Substitutions in a nanobody against an S23 ribosomal protein

The target is the S23 ribosomal protein from Candidatus Magasanikbacteria: MISENNPLYVKADKLANSIYEIIQCFPKYELYGLTSQLRRSALSVVLNIVEGFARQSKNEFRRFLIIAFGSLEETRYLINFSKKQNYLNELKFKETVLLINELAKIIWSIVNKK

The starting nanobody, numbered sequentially rather than by an antibody scheme, is: QVQLVESGGGSVQAGGSLRLSCAASGKTFSIKQMGWFRQAPGKEREGVAALDTSDGSTYYADSVKGRFTVSLDNAKNTVYLQMNSLKPEDTALYYCAALDLDIDLDLNENIYSYWGQGTQVTVSA

A model of the two together, with the target as the first chain:
């Protein structure tokens, strides 16, 4: 099982928390739009990582991390789109993208190991 | 759950030796790999050595090959890191980590499920 000290979990959890902060400032008319979609995709990243570590086989571990990677790229798109709508400032946008980039590199390195 | 406790850290002069221990407890039967990692002040944590608990295979970072040896005492559920010919650049907080997945030996910290709190090693010139 995964522990709270696992570095990939820590970073994915940090992304989820950062997204939860960001969406608090979104307009109310986005509640069931961007706010909902972004919350789901960010949570899906950490949840699929947790699921992957709960599996016992290399193939299942890899499969769930590939799903987490897809959710991460979805989150990337939604954050970029939200920035274009002026829903978050430049500083918070750059911080979030850096975290997404870091997670993407880590997940990619695990799933594409030679 | 698995709990890991490191010991054996301390201060030593360059050229000296230290032996670190990592005692594992809990559901230790699930452990497939044990690894040692280290973090120097202001640097990223890096892999040092790993051991496959099933066949005793080992893997070492280039920076420690020939100087460090990882070994396992199955009866005590304890992994050791023998550190010889220590250099000031070996100064770091040393962590033990365990992996309960059936994958190839790896020093990627992100795949290790369980972590100890670390033990300090200081090597003076």
């Amino acid at each position: 099982m995964i522990s709270e000290n696992n570095p990939l979990y820590v970073k994915a959890d940090k992304l989820a928390n950062s997204i939860y902060e960001i969406i608090q400032c979104f307009p109310k008319y986005e509640l069931y739009g961007l706010t909902s979609q972004l919350r789901r995709s960010a949570l899906s990243v950490v949840l699929n990582i947790v699921e992957g570590f709960a599996r016992q086989s290399k193939n299942e571990f890899r499969r769930f991390l590939i799903i987490a990677f897809g959710s991460l790229e979805e989150t990337r798109y939604l954050i970029n789109f939200s920035k274009k709508q002026n829903y978050l400032n430049e500083l918070k946008f750059k911080e979030t993208v850096l975290l997404i980039n870091e997670l993407a590199k880590i997940i990619w390195s695990i799933v594409n190991k030679k | 759950q698995v709990q890991l406790v490191e010991s054996g850290g301390g201060s030593v002069q360059a050229g000296g030796s230290l032996r670190l221990s990592c005692a594992a407890s809990g559901k230790t039967f699930s452990i497939k790999q044990m690894g040692w990692f280290r973090q120097a002040p202001g640097k990223e944590r890096e892999g040092v050595a790993a051991l496959d608990t099933s066949d005793g295979s080992t893997y070492y970072a280039d920076s420690v090959k020939g100087r460090f040896t990882v070994s396992l005492d199955n009866a005590k559920n304890t992994v050791y890191l023998q550190m010889n010919s220590l250099k000031p650049e070996d100064t770091a907080l040393y962590y033990c980590a365990a992996l309960d997945l059936d994958i190839d030996l790896d020093l990627n910290e992100n795949i290790y499920s369980y972590w100890g709190q670390g033990t300090q090693v200081t090597v003076s010139a």

All structures and binding outcomes here are predictions, with no experiment behind them.

The first trial makes two CDR3 substitutions, E109L and Y114M, and this binder is predicted to stick to the target less well than the starting sequence. Binder E109 lay against target P7, while Y114 only grazed target M1 and S3. The variant has no reliable pose, so contacts cannot explain the decline.

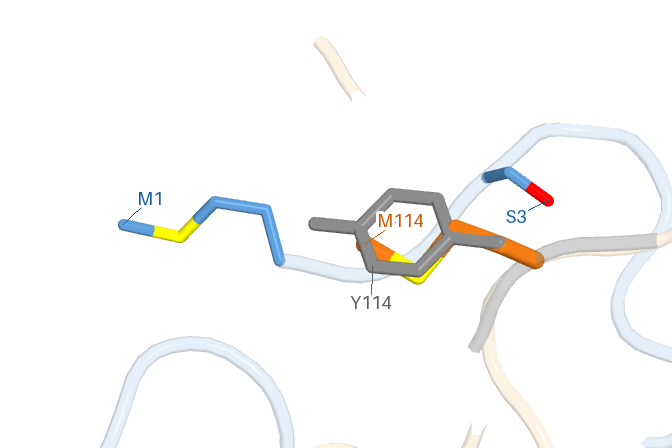
Y114M is overlaid on the starting pose near target M1 and S3, with the old side chain gray, the new one orange and target residues blue. In every panel, a dashed line is a polar contact in that particular model; the discussion ignores those that don't recur across predictions.

With L105E and E109P, the modelled grip tightens. Binder L105 offered target K113 a backbone hydrogen bond, whereas the glutamate forms a salt bridge with it. The proline only brushes target N6 and P7, but may stiffen the loop. In the framework, E44 gains a salt bridge to target K11, and R45 reaches target N5 and P7. The credit cannot be divided, and both substitutions enter the parent sequence.

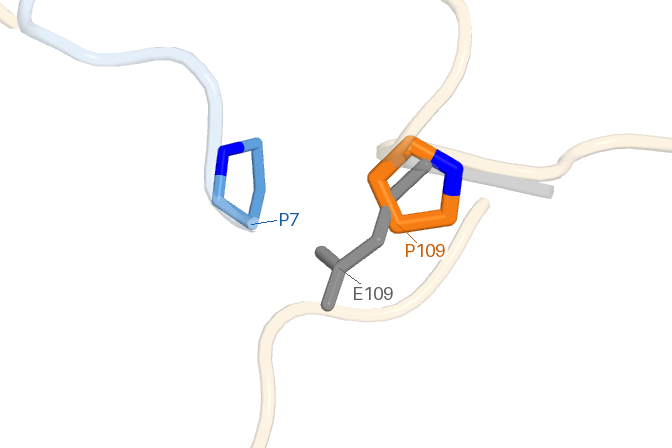
E109P is shown beside target P7.

For the I111A and S113N variant, predicted affinity declines steeply. Binder I111 packed against target F61 and I110, while the alanine merely skims target N6 and F53. The asparagine keeps the main-chain hydrogen bond to target S3 and adds packing on target I2 and F53, so lost hydrophobic bulk at 111 is the likelier cause.

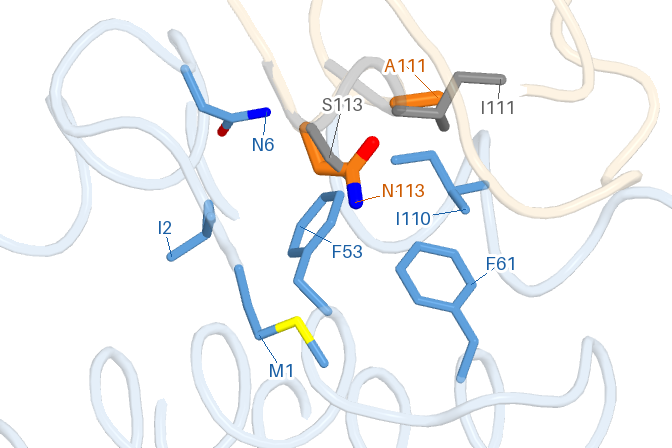
S113N and I111A are shown with target I2, N6, F53, F61 and I110.

Carrying I103V and E105Q, the modelled complex appears less stable than with the parent sequence. The valine trades target K58 for I110 while keeping F61, and the neutral glutamine has only a backbone hydrogen bond to target K113 in place of the salt bridge. The pose also shifts, undoing the framework contacts of E44 and R45. The lost charge pair plausibly contributes.

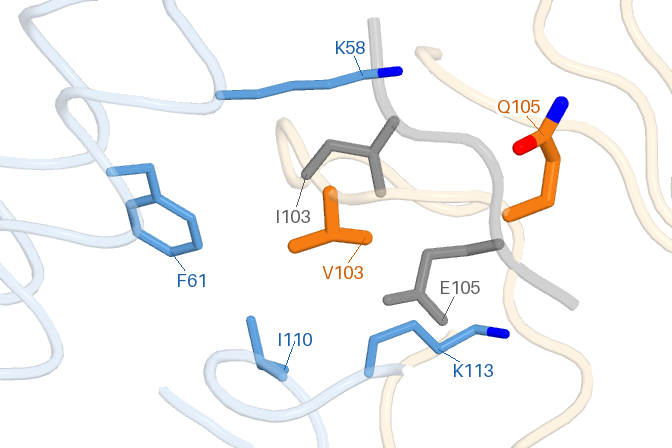
I103V and E105Q are shown with target K58, F61, I110 and K113.

L101V with P109K is predicted to make a much poorer binder. The shorter valine still meets target F53 and F61 but no longer reaches Q56. The lysine packs on target P7, yet gives up proline's rigidity and brings positive charge to the region of target K11, whose salt bridge with binder E44 disappears. Either change could be responsible.

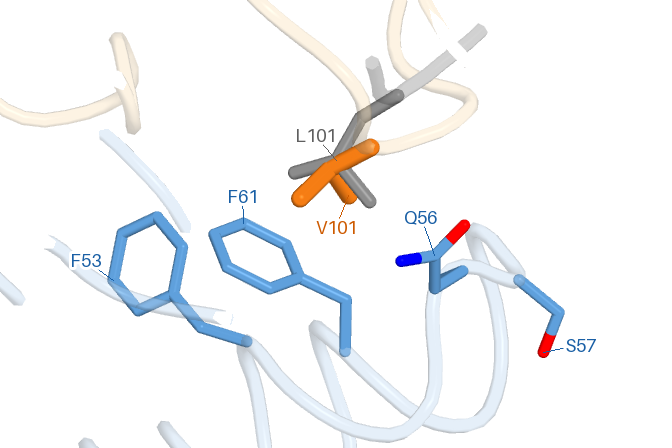
L101V is shown with target F53, Q56, S57 and F61.

The binder bearing I103W and S113V is expected to hold on about as well as the parent sequence. The tryptophan extends the isoleucine's packing on target K58 and F61 to R62 and K113. The valine keeps the backbone bond to target S3 and touches target F53. Binder I111 loses target F61, however, which may offset these additions. Neither substitution is kept.

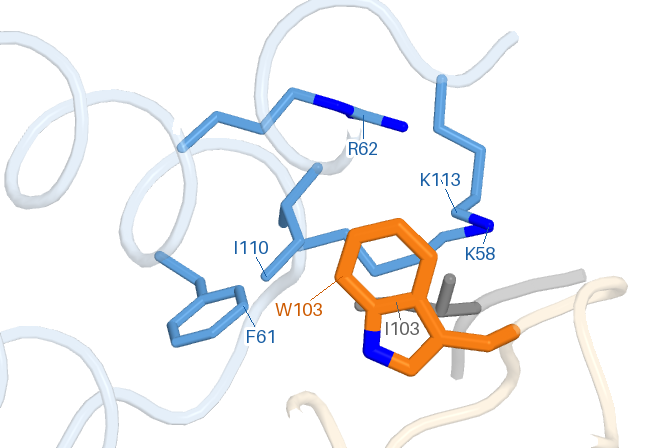
I103W is shown with target K58, F61, R62, I110 and K113.

N110Y and S113Q together tighten the predicted grip. Binder N110 hydrogen-bonded to target N6 and L8 and packed on L8 and I106. The tyrosine gives up those bonds but covers target P7, L8, K11 and I106, a largely nonpolar patch suited to a ring. The glutamine retains the bond to target S3, adds a backbone bond to N6, packs on I2 and F53, and hydrogen-bonds to the F53 backbone. These gains seem to outweigh contacts lost by binder R45 and I111, and both substitutions join the parent sequence.

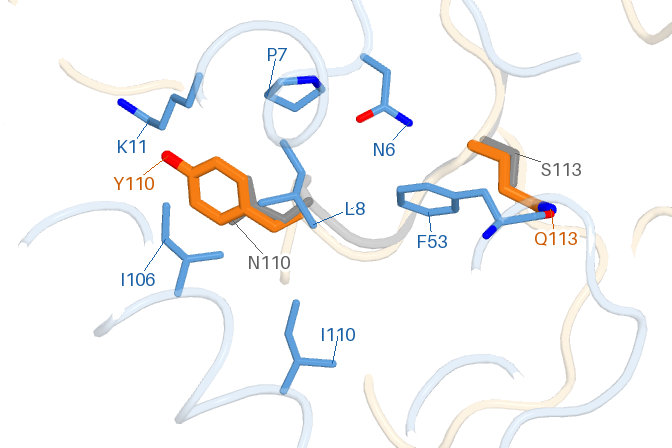
N110Y and S113Q are shown with target N6, P7, L8, K11, F53 and I106.

With D102E and Y110I, computed affinity falls sharply. Binder D102 scarcely touched target K58, whereas Y110 covered the patch around target L8. No dependable pose emerges, but a branched isoleucine may be a poor stand-in for that broad ring.

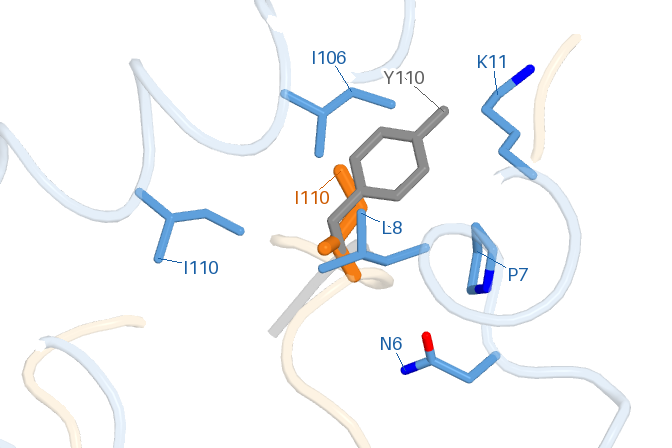
Y110I is shown with target P7, L8, K11 and I106.

Carrying Y112E and Y114W, the complex is predicted to be far less stable. Binder Y112 made a backbone hydrogen bond to target N6, and Y114 lay only lightly against target M1 and S3. The variant cannot be placed with confidence, and those modest contacts do not account for so large an effect.

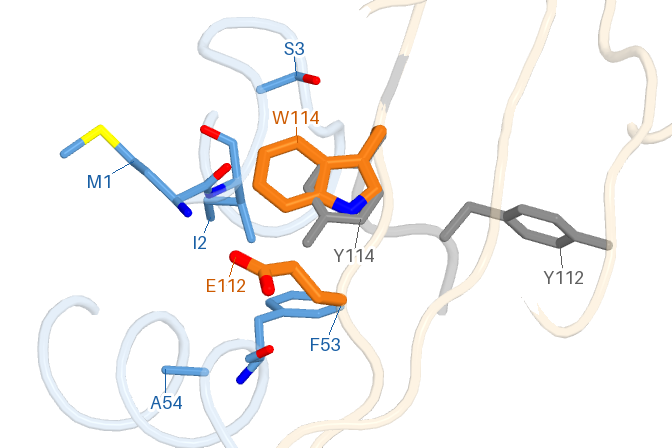
Y114W and Y112E are overlaid on the parent pose near target M1, I2, S3 and F53.

Against the parent sequence, L101F with N108Y is predicted to give a better binder. The phenylalanine keeps the leucine's contacts with target Q56, S57 and F61 and adds K58. Binder N108 hardly reached target I110, whereas the tyrosine packs on both S109 and I110. The rings probably bury more surface, enough to bear a new close approach of like charges between binder E44 and target E102. Both are carried forward.

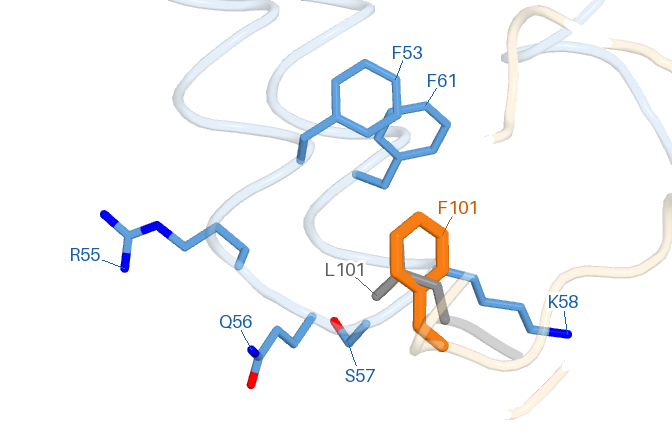
L101F is shown with target Q56, S57, K58 and F61.

The binder bearing Y110F and Y112L is predicted to stick far less well. One substitution removes the hydroxyl from the ring lying on target P7, L8, K11 and I106, and the other replaces the tyrosine whose backbone bonds to target N6. Without a trustworthy pose the two cannot be separated, though this is the second steep drop involving binder position 112.

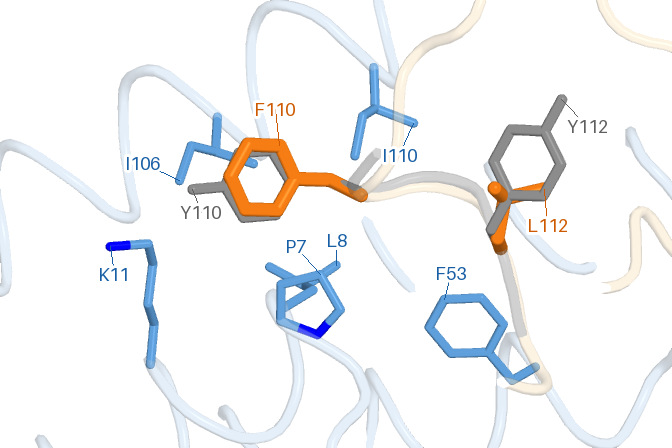
Y110F and Y112L are shown with target P7, L8, K11, F53, I106 and I110.

With D102E and Y108F, the modelled grip neither tightens nor loosens, and the parent sequence stays. The glutamate, like the aspartate, only grazes target K58. The phenylalanine keeps target I110 and exchanges S109 for I106, suggesting that the ring at 108 matters more than its hydroxyl. That D102E is tolerated here also points to Y110I as the cause of their earlier joint decline.

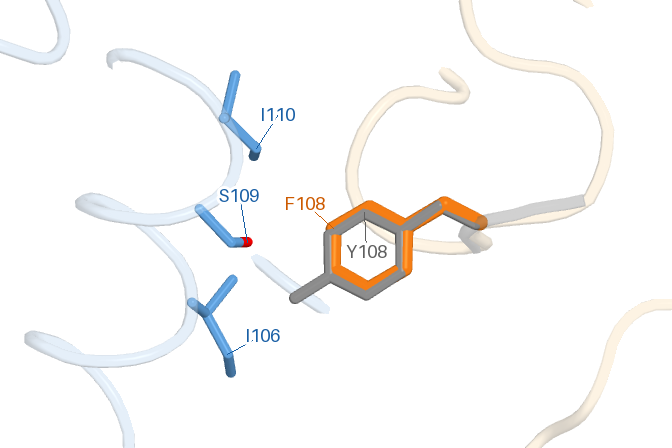
Y108F is shown with target I106, S109 and I110.

For D100E and Y112T, predicted affinity drops a long way. Binder D100 hydrogen-bonded to target Q56, a bond that a longer side chain might disturb, and Y112 bonded through its backbone to target N6. No convincing pose is found, and replacement of Y112 is again the recurring feature.

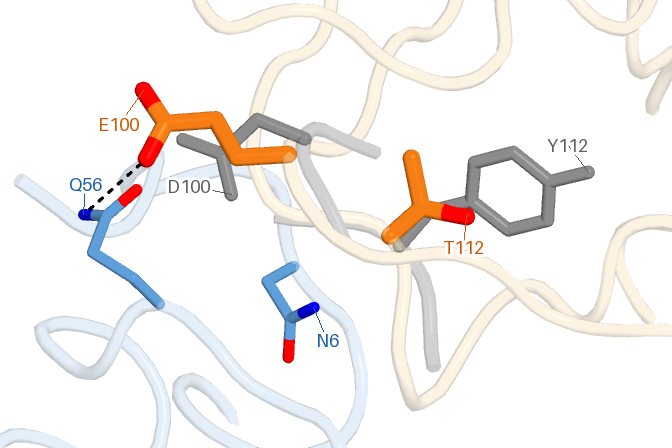
Y112T and D100E are shown with target N6 and Q56.

Carrying I111F and Y112A, the modelled complex appears much less stable and has no well-defined pose. Binder I111 packed on target I110, where a ring may not fit. Alanine could in principle make the same backbone bond to target N6 as Y112, so the tyrosine side chain may serve to shape CDR3, although it is never changed alone.

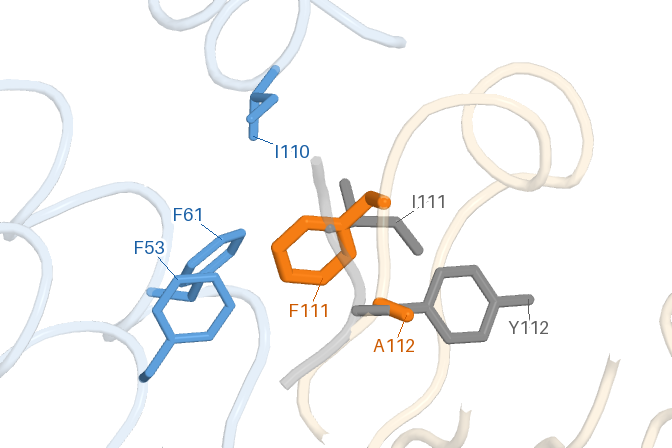
I111F and Y112A are overlaid on the parent pose near target F53, F61 and I110.

I103V and Y114F are predicted to leave binding essentially unchanged, and are not kept. The valine loses target F61 and only just reaches K58, while the phenylalanine skims target M1 and S3 as the tyrosine did. Packing at 103 thus seems to count for little, which makes E105Q the stronger suspect in the earlier trial with I103V.

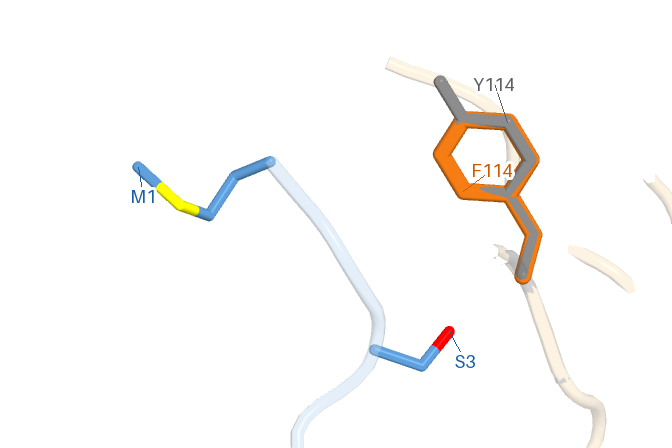
Y114F is shown with target M1 and S3.

The binder bearing E105D and Y108L is expected to hold the target far more weakly. The aspartate preserves the salt bridge to target K113 but not the glutamate's packing against it. The leucine leaves target S109 and barely meets I110, and binder Q113 loses its bond to target N6. Charge pairing alone seems insufficient, with reach at 105, a ring at 108, or both also mattering.

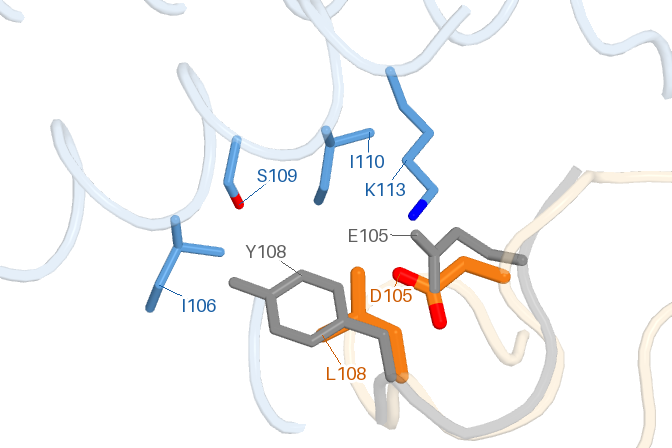
Y108L and E105D are shown with target I106, S109, I110 and K113.

With F101G and Y108F, the computed grip loosens. Binder F101 spanned target Q56, S57, K58 and F61, whereas glycine makes only a glancing contact with Q56. The phenylalanine at 108 still packs on target I110 and was tolerated before, so losing the ring at 101 is the probable cause.

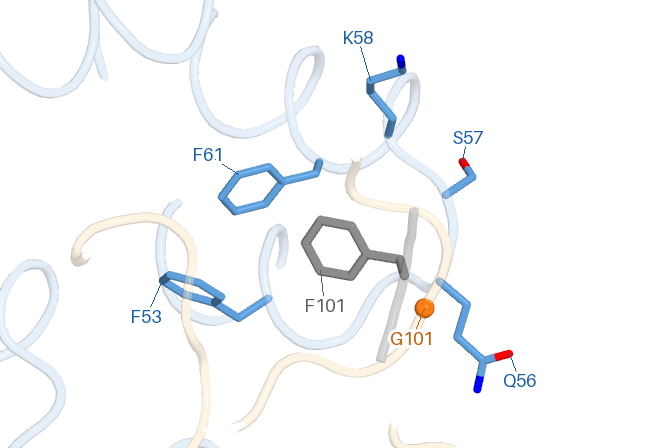
F101G is shown with target Q56, S57, K58 and F61.

For E105S and Y108K, predicted affinity declines severely. The serine loses the salt bridge and hardly touches target K113, and the lysine finds no lasting contact where the tyrosine covered target S109 and I110. Binder D104 and I111 pick up contacts with target K113, but these apparently cannot replace the charge pair and the ring.

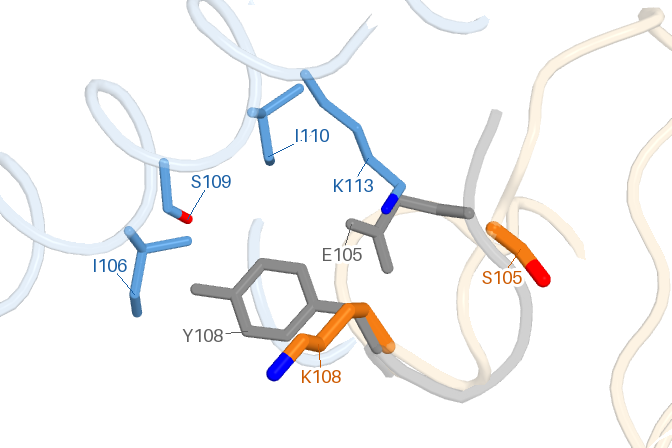
Y108K and E105S are shown with target I106, S109, I110 and K113.

The best design overall carries L101F, L105E, N108Y, E109P, N110Y and S113Q. It has a confidently modelled interface and is predicted to bind far better than the start.

Its sequence is: QVQLVESGGGSVQAGGSLRLSCAASGKTFSIKQMGWFRQAPGKEREGVAALDTSDGSTYYADSVKGRFTVSLDNAKNTVYLQMNSLKPEDTALYYCAALDFDIDEDLYPYIYQYWGQGTQVTVSA

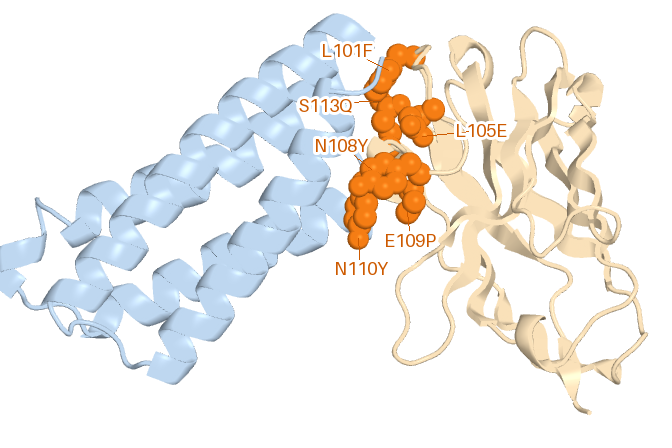
The whole final complex is shown with the target pale blue, the binder pale orange and the side chains that differ from the start as orange spheres.

For this target, the predictions favor a CDR3 that lays aromatic rings on three patches: binder F101 on target Q56, S57, K58 and F61, tyrosine or phenylalanine at 108 on target I110, and Y110 on target P7, L8, K11 and I106. They also favor binder E105 paired with target K113, I111 against target I110, and Q113 bonding to target S3, N6 and F53. Proline at 109 and tyrosine at 112 seem worth keeping, perhaps for loop shape. Since substitutions always come in pairs, each assignment is an inference.

The binder has some latitude at 102 and 103, and accepts phenylalanine at 114. The predictions argue against shrinking 101 or 111, shortening or neutralizing E105, putting a non-aromatic residue at 108, and replacing Y110 or, most consistently, Y112.